The starting design is a nanobody with no well-defined position on its target, a DUF4280 domain-containing protein from Actinomycetes. All structures and effects described here come from computation, and none has been measured by experiment.

Target sequence: MATVLTTGSQLQCAHGGSVTLTGGRSALKVDGKPVIARADVMGATISGCSTPTSSPPAPVTKPCLAVTSLIAGESTNLSAGGMKVLTTDARGLTDGIAPDGPGQWSSKSAGHSKLSAS

Starting nanobody: EVQLQESGGGLVQAGGSLRLSCAASGSTSGIYRMGWYRQAPGKQREVVAVINIYGSTFYVDSVKGRFTISRDNAKNTVYLQMNSLKPEDTAVYYCNVLVLRGGVFQEWGKGTLVTVSS

In silico complex, binder last:
């Protein structure tokens, strides 16, 4: 069981960038905020990632700017509008490039403690 | 601009091994990440493993210790060595690249079927 994510939840990349959630699944709300699904995070914009921009002759680096995959956190027992709801287990990859690994994002906070799913 | 050609799929018994290859051609200088996704029947396409230009990798938990991603930059080719295969690894495996070309774009291969029999 993990807490359900909403448009009020905090999702971050591994270097402090924030994922911008512009909408959710209005069929289910927690504290007046829609829950979110795969479609709401795929391609979502990231801002504030601390990875610098660098190009040749220096080693190439690039901050996280967008979510590129979801690898966990879809509920098996809760859907909204026919779409599986995301929980605080949600995580995946970003488009960030750095020597320490491919860019990654995860849930930082659900922003509530009222609804959980598995 | 980038074309991807997968090979190496097939039928294998559980516990066996396969090696997938994906060769990229065309405008390859902008490729910053290469990797493999898979899609089992009735499921969403999911990331399996990715490797960036530094050789840094990410693996989904279900394949860690069994699968190894590697690349040959001279050939613009990414490989997935799949060991200790399980029936749940049965899927169409897709090559994926991130290309930086004024923005970040994904390119996909046609897919190669891997079937693991019990």
């Amino acid at each position: 069981m993990a807490t359900v994510l909403t448009t009020g939840s905090q999702l971050q990349c591994a270097h402090g960038g924030s994922v911008t959630l512009t909408g959710g699944r209005s069929a289910l709300k927690v504290d007046g905020k829609p829950v979110i699904a795969r479609a709401d995070v795929m391609g979502a914009t990231i801002s504030g990632c601390s990875t610098p921009t660098s190009s040749p002759p220096a080693p190439v680096t690039k901050p996280c700017l967008a979510v590129t995959s979801l690898i966990a956190g879809e509920s098996t027992n809760l859907s909204a509008g026919g779409m599986k709801v995301l929980t605080t287990d949600a995580r995946g990859l970003t488009d960030g490039i750095a020597p320490d690994g491919p860019g990654q994002w995860s849930s930082k906070s659900a922003g509530h403690s009222k609804l959980s799913a598995s | 601009e980038v074309q991807l050609q997968e090979s190496g799929g097939g039928l294998v018994q559980a516990g066996g091994s396969l090696r997938l290859s994906c060769a990229a051609s065309g405008s390859t200088s902008g490729i910053y990440r290469m990797g493999w996704y898979r899609q089992a029947p009735g499921k969403q396409r999911e990331v399996v493993a990715v490797i960036n230009i530094y050789g840094s990798t990410f693996y989904v938990d279900s394949v860690k210790g069994r699968f190894t991603i590697s690349r040959d930059n001279a050939k613009n080719t990414v490989y997935l060595q799949m060991n200790s295969l399980k029936p749940e690894d049965t899927a169409v495996y897709y090559c994926n690249v991130l290309v930086l070309r004024g923005g970040v774009f994904q390119e996909w291969g046609k897919g190669t079927l891997v079937t693991v029999s019990s």

Residues are numbered sequentially along each chain, not by an antibody scheme. Each design is built from, and compared with, the best one so far, called the baseline.

## Design 1: F58->W

The nanobody's F58, in CDR2, becomes a larger aromatic residue; its starting contacts cannot be assigned. Computed binding goes down. The nanobody still has no clear placement, so contacts cannot explain the drop, and F58 stays.

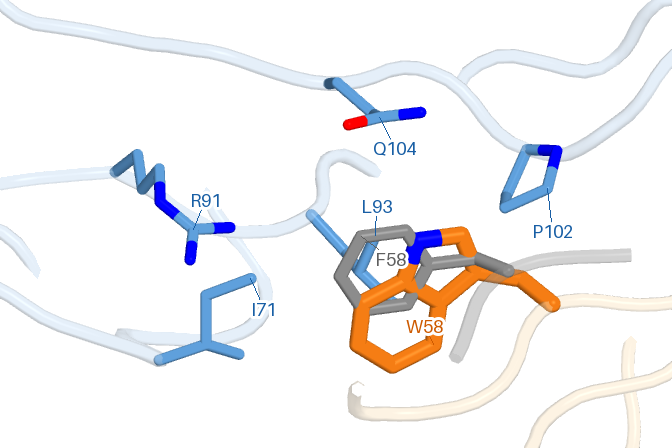
F58->W, with the old side chain in gray, the new one in orange, and target I71, R91, L93, P102 and Q104 in blue. These views use one predicted model apiece and draw its polar contacts as dashes; the text goes by what most predictions agree on, which may be fewer bonds.

## Design 2: V104->T

In CDR3, V104, also without assignable contacts, trades a methyl group for a hydroxyl. Predicted binding is improved, and this design becomes the baseline. The nanobody now takes a defined position, with T104 against target D95. A small polar side chain probably suits that acidic neighbor better than valine does.

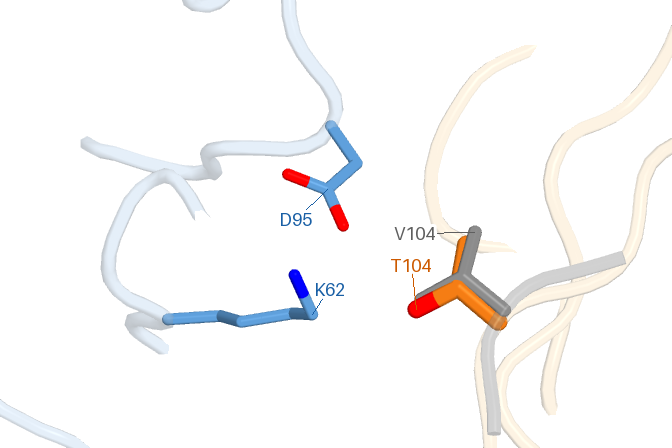
V104->T beside target K62 and D95.

## Design 3: Y32->F

Y32 in CDR1 rests against target V60 and I97, and phenylalanine removes only its hydroxyl. The substitution is predicted to be damaging, and the placement becomes uncertain again. A ring at this site may benefit from a polar tip, although the hydrophobic contacts do not show why.

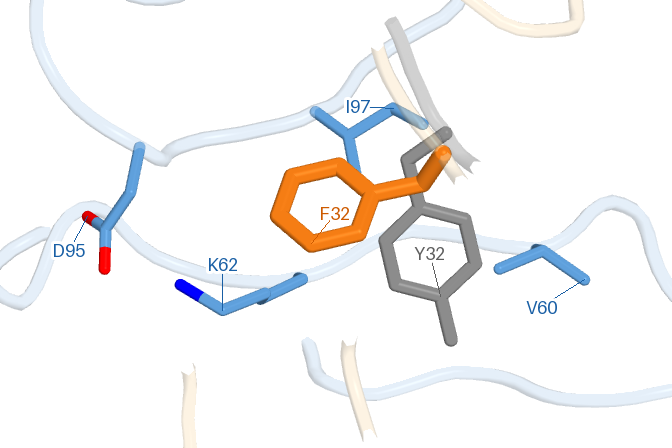
Y32->F near target V60, K62, D95 and I97.

## Design 4: V50->A and N52->I

Two CDR2 residues change: V50, which touches target L93 and P102, and N52, which hydrogen-bonds to the backbone of target A98. Predicted binding is reduced, and no reliable complex emerges. Alanine may leave a gap, and isoleucine's side chain cannot form hydrogen bonds, but their effects cannot be separated here.

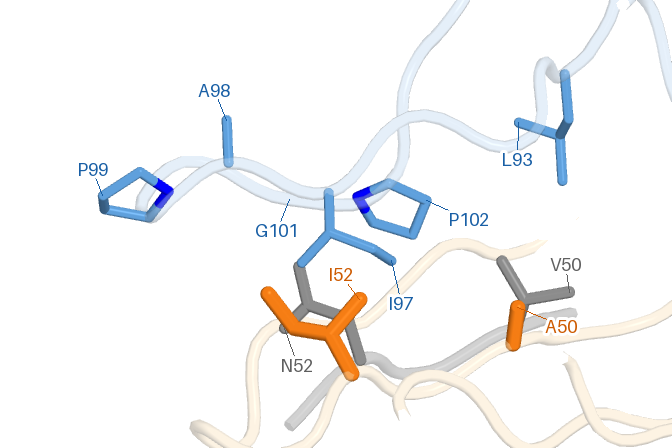
V50->A and N52->I with target L93, A98, P102 and nearby loop residues.

## Design 5: F58->H

In the baseline, the nanobody's F58 lies against target I71, L93 and Q104. With histidine in its place, computed binding goes down sharply and the docking is unresolved. A smaller, more polar ring is probably a poor partner for the two aliphatic side chains in this patch.

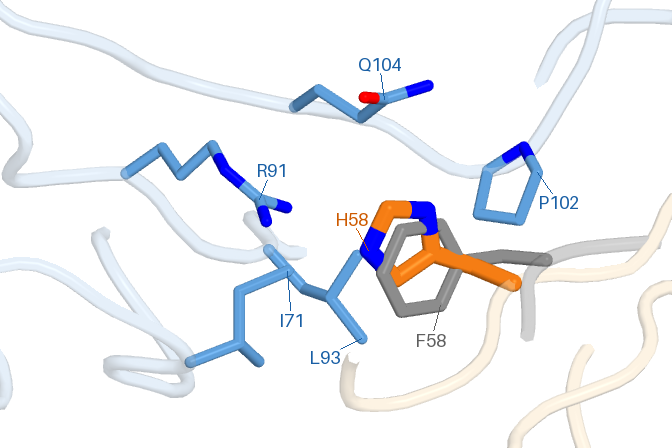
F58->H among target I71, R91, L93, P102 and Q104.

## Design 6: V50->I and Y54->D

The nanobody's V50, next to target L93 and P102, gains a carbon. Aspartate replaces CDR2's Y54, which touches target P59, A98 and P99 and hydrogen-bonds to the V60 backbone. The pair is predicted to be very damaging, leaving no settled arrangement. Losing the ring's broad contact with the prolines is a plausible cause, though crowding at position 50 could also contribute.

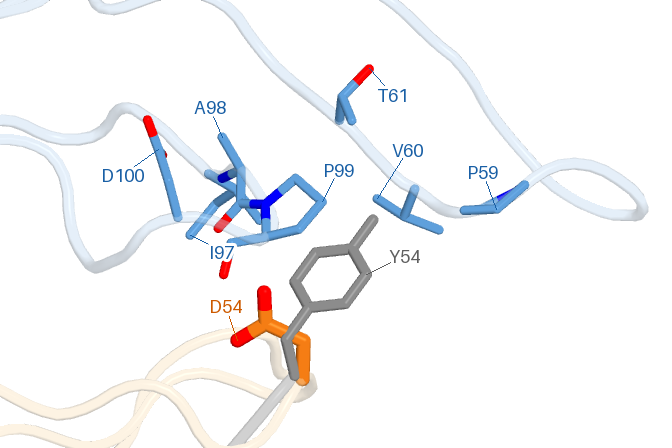
Y54->D laid onto the earlier design's pose, near target P59, V60, A98 and P99.

## Design 7: N52->W

The nanobody's N52, hydrogen-bonded to the backbone of target A98, becomes tryptophan. Predicted binding is greatly reduced. The new contacts are uncertain, but such a bulky ring probably cannot fit where asparagine approaches the target's main chain.

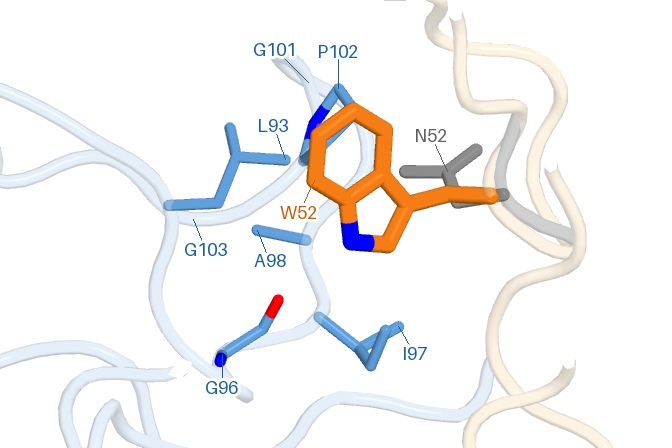
N52->W laid onto the earlier design's pose, near target I97, A98, G101 and P102.

## Design 8: I53->W

I53 in CDR2 only grazes target V60. Replacing it with tryptophan leaves predicted binding essentially unchanged. W53 finds no consistent partner, suggesting that its extra bulk stays outside the interface. The baseline keeps isoleucine.

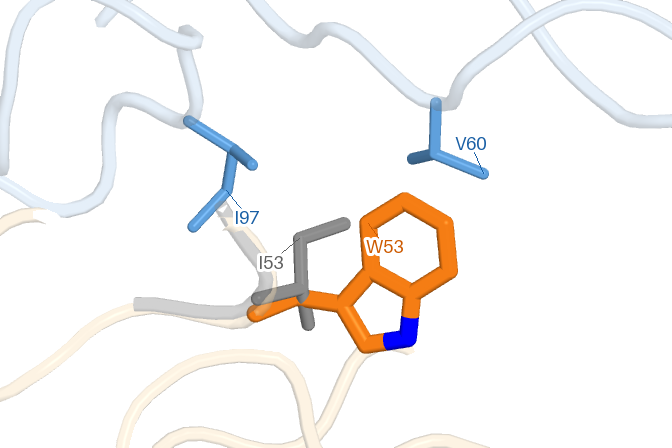
I53->W with target V60 and I97.

## Design 9: R33->K

R33 in CDR1 hydrogen-bonds to the backbone of target T94, and lysine preserves its positive charge. Computed binding goes down steeply, and the nanobody loses its defined position. Lysine may bring a charge into the interface without reproducing the hydrogen bond that helps accommodate arginine.

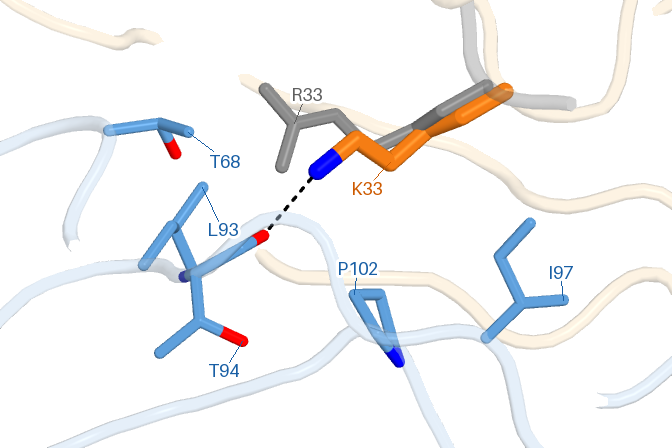
R33->K near target T68, L93, T94, I97 and P102.

## Design 10: F58->Y

This substitution adds a hydroxyl to the nanobody ring that meets target I71, L93 and Q104. It is predicted to be strongly damaging, with no dependable placement. Tryptophan, histidine and tyrosine all fall short, which suggests that the patch favors both the size and the nonpolar character of phenylalanine.

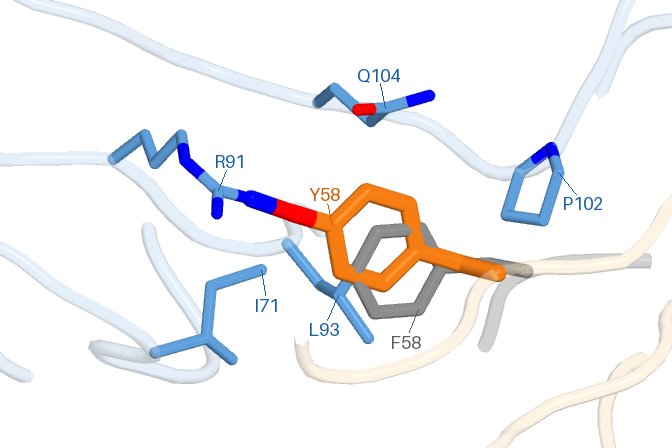
F58->Y among target I71, R91, L93, P102 and Q104.

## Design 11: V99->T

V99 in CDR3, which has no persistent contact with the target, becomes threonine. The change is predicted to be tolerated, without a gain, and is not kept. T99 also lacks a regular partner, which may be why the swap that helps at nanobody position 104 does little here.

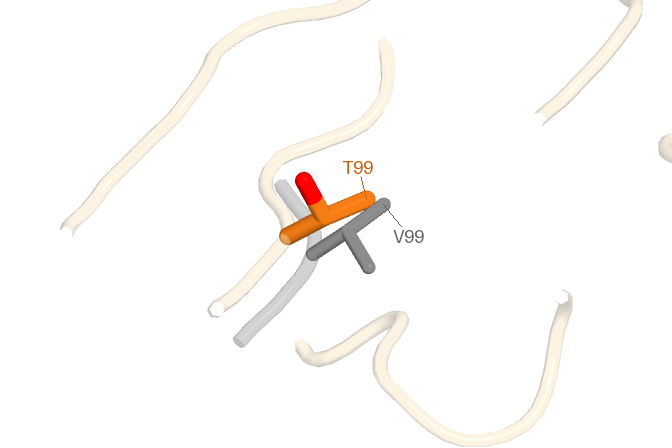
V99->T, with no target residue close enough to be drawn.

## Design 12: Y32->L

A branched aliphatic side chain replaces the nanobody's Y32 against target V60 and I97. Predicted binding is much reduced, and the complex is poorly defined. Hydrophobicity alone seems insufficient; leucine may have the wrong reach or shape for this surface.

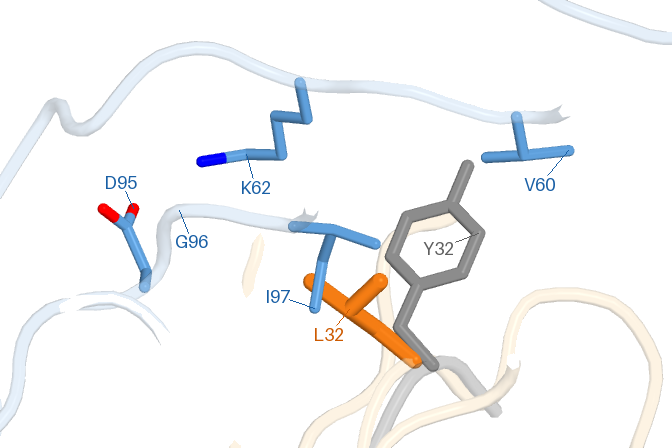
Y32->L laid onto the earlier design's pose, near target V60, K62, D95 and I97.

## Design 13: V50->T

The nanobody's V50, touching target L93 and P102, becomes a polar residue of similar shape. Computed binding goes down markedly, and no clear docking remains. Because size hardly changes, the likely cost is burying a hydroxyl against two nonpolar side chains.

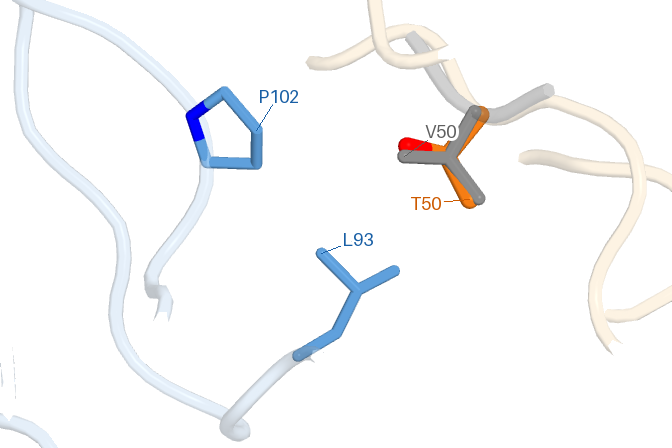
V50->T beside target L93 and P102.

## Design 14: T57->W

T57 in CDR2 makes only glancing contact with target P102. With tryptophan there, predicted binding is about unchanged. The much larger W57 still just brushes P102, so this position probably points away from the main interface. T57 is retained.

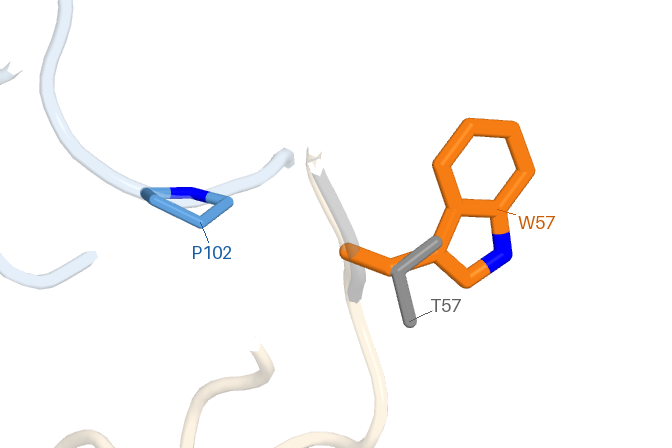
T57->W near target P102.

## Design 15: R33->N and V99->I

The nanobody's R33, hydrogen-bonded to the target T94 backbone, becomes a shorter, neutral residue, while its V99, without a regular target partner, becomes isoleucine. Computed binding goes up substantially, and both substitutions join T104 in the baseline.

N33 only lightly touches target P102, and I99 makes no lasting contact. The gains appear elsewhere: nanobody N52 now meets target G101, nanobody F58 reaches target P102, and nanobody L100 lies against target I97. Removing a long, charged side chain may let the surfaces settle closer together, but I99 could also reshape CDR3, so neither substitution can take the credit alone.

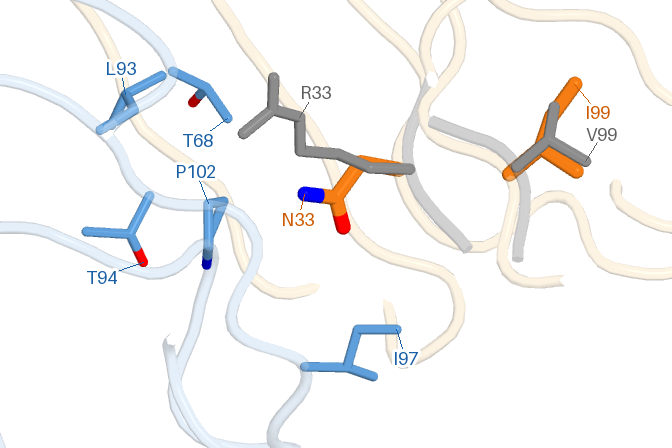
R33->N and V99->I, with target T68, L93, T94, I97 and P102.

## Design 16: N52->E and Y54->E

Two glutamates enter CDR2. They replace N52, which touches target G101 and hydrogen-bonds to the A98 backbone, and Y54, which contacts target P59, A98 and P99 and hydrogen-bonds to the V60 backbone. Predicted binding is reduced, so the baseline stands.

Both positions still hydrogen-bond to the same target residues. E52 lies against target I97, G101 and P102, while E54 touches target P59 and V60 but no longer A98 or P99. Elsewhere, nanobody V47 and I53 gain contact with target L93 and V60, respectively, while nanobody L100 loses target I97 and T104 loses target K62. The missing ring and the cost of partly burying two charges may outweigh the new contacts.

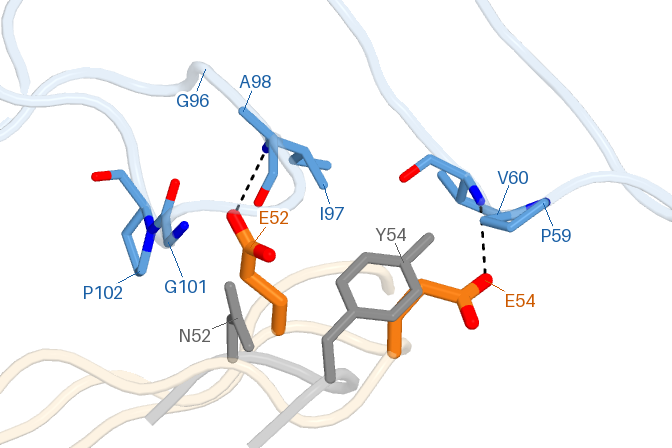
N52->E and Y54->E with target P59, V60, I97, A98, G101 and P102.

## Design 17: Y32->M

Methionine replaces the nanobody's Y32, which still sits against target V60 and I97. The substitution is predicted to be advantageous and enters the baseline. M32 touches the same two residues, so the contacts alone do not explain the gain. Its flexible, unbranched chain may fit them better than a rigid ring or branched leucine, although phenylalanine and leucine were tested on an earlier baseline.

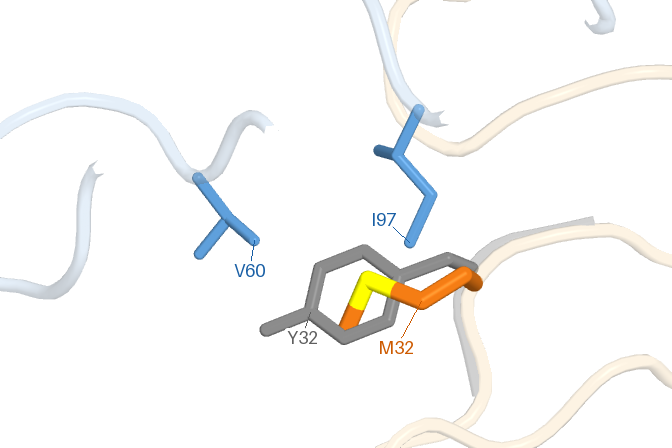
Y32->M beside target V60 and I97.

## Design 18: T104->Y

The nanobody's T104 now touches target K62 and D95 and hydrogen-bonds to D95. With tyrosine there, computed binding goes down sharply, and threonine stays. Y104 contacts target K62 and I97 but loses D95, while nanobody L100 loses both K62 and I97. The ring probably carries its hydroxyl too far out to bond with D95 and displaces L100 as well.

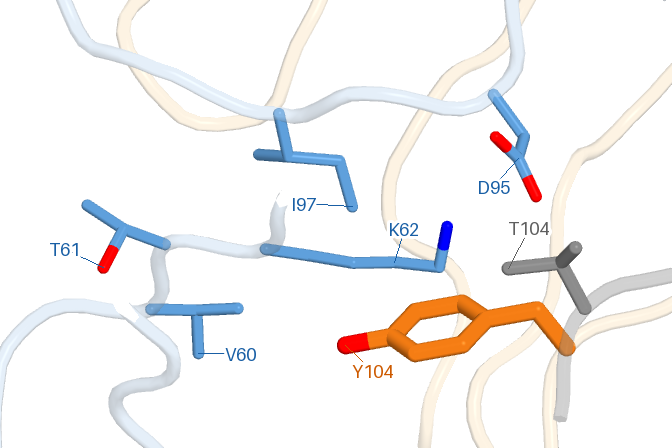
T104->Y near target V60, T61, K62, D95 and I97.

## The final design and what the target favors

The best design overall is design 17, carrying Y32->M, R33->N, V99->I and V104->T. Its predicted binding is greatly improved over the start, and its modelled interface is well defined.

Final nanobody: EVQLQESGGGLVQAGGSLRLSCAASGSTSGIMNMGWYRQAPGKQREVVAVINIYGSTFYVDSVKGRFTISRDNAKNTVYLQMNSLKPEDTAVYYCNVLILRGGTFQEWGKGTLVTVSS

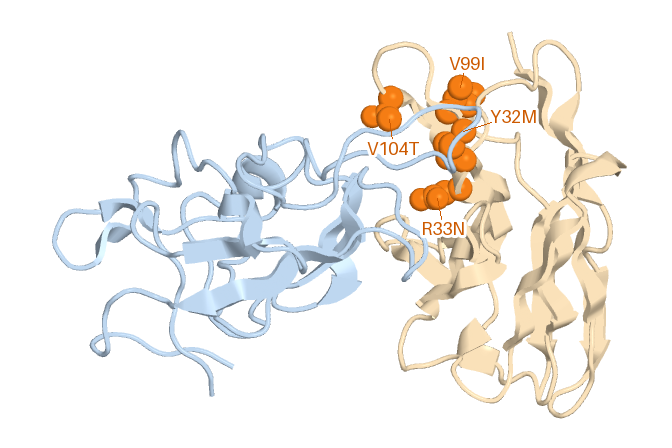
The whole final complex, with the target in pale blue, the nanobody in pale orange, and side chains that differ from the start as orange spheres.

The predictions favor closely fitting nonpolar side chains on two target patches. The patch around I71, L93 and P102 takes the nanobody's V50 and F58, supported by framework V47. The patch formed by V60 and I97 takes nanobody position 32, where methionine does best, with CDR3's L100 also reaching I97.

Along the target's loops, the favored design offers hydrogen bonds to the main chain: nanobody N52, Y54 and S56 bond to target A98, V60 and P99, respectively. A compact polar residue appears to suit position 52 and an aromatic one position 54, though Y54 is only ever changed alongside another residue. Target D95 favors a small hydrogen-bonding partner, the nanobody's T104, with L98 alongside. Neutral asparagine at nanobody position 33 is favored in combination with I99. In the framework, Q44 touches target R38 and D61 forms a salt bridge with target R91, but their importance is untested.

The predictions argue against added polarity at nanobody positions 50 and 58, bulkier rings at 52, 58 and 104, lysine at 33, phenylalanine or leucine at 32, and paired glutamates at 52 and 54. Tryptophan at the peripheral positions 53 and 57 brings no predicted gain. Overall, they favor side chains matched in size and polarity to each patch over simply adding bulk.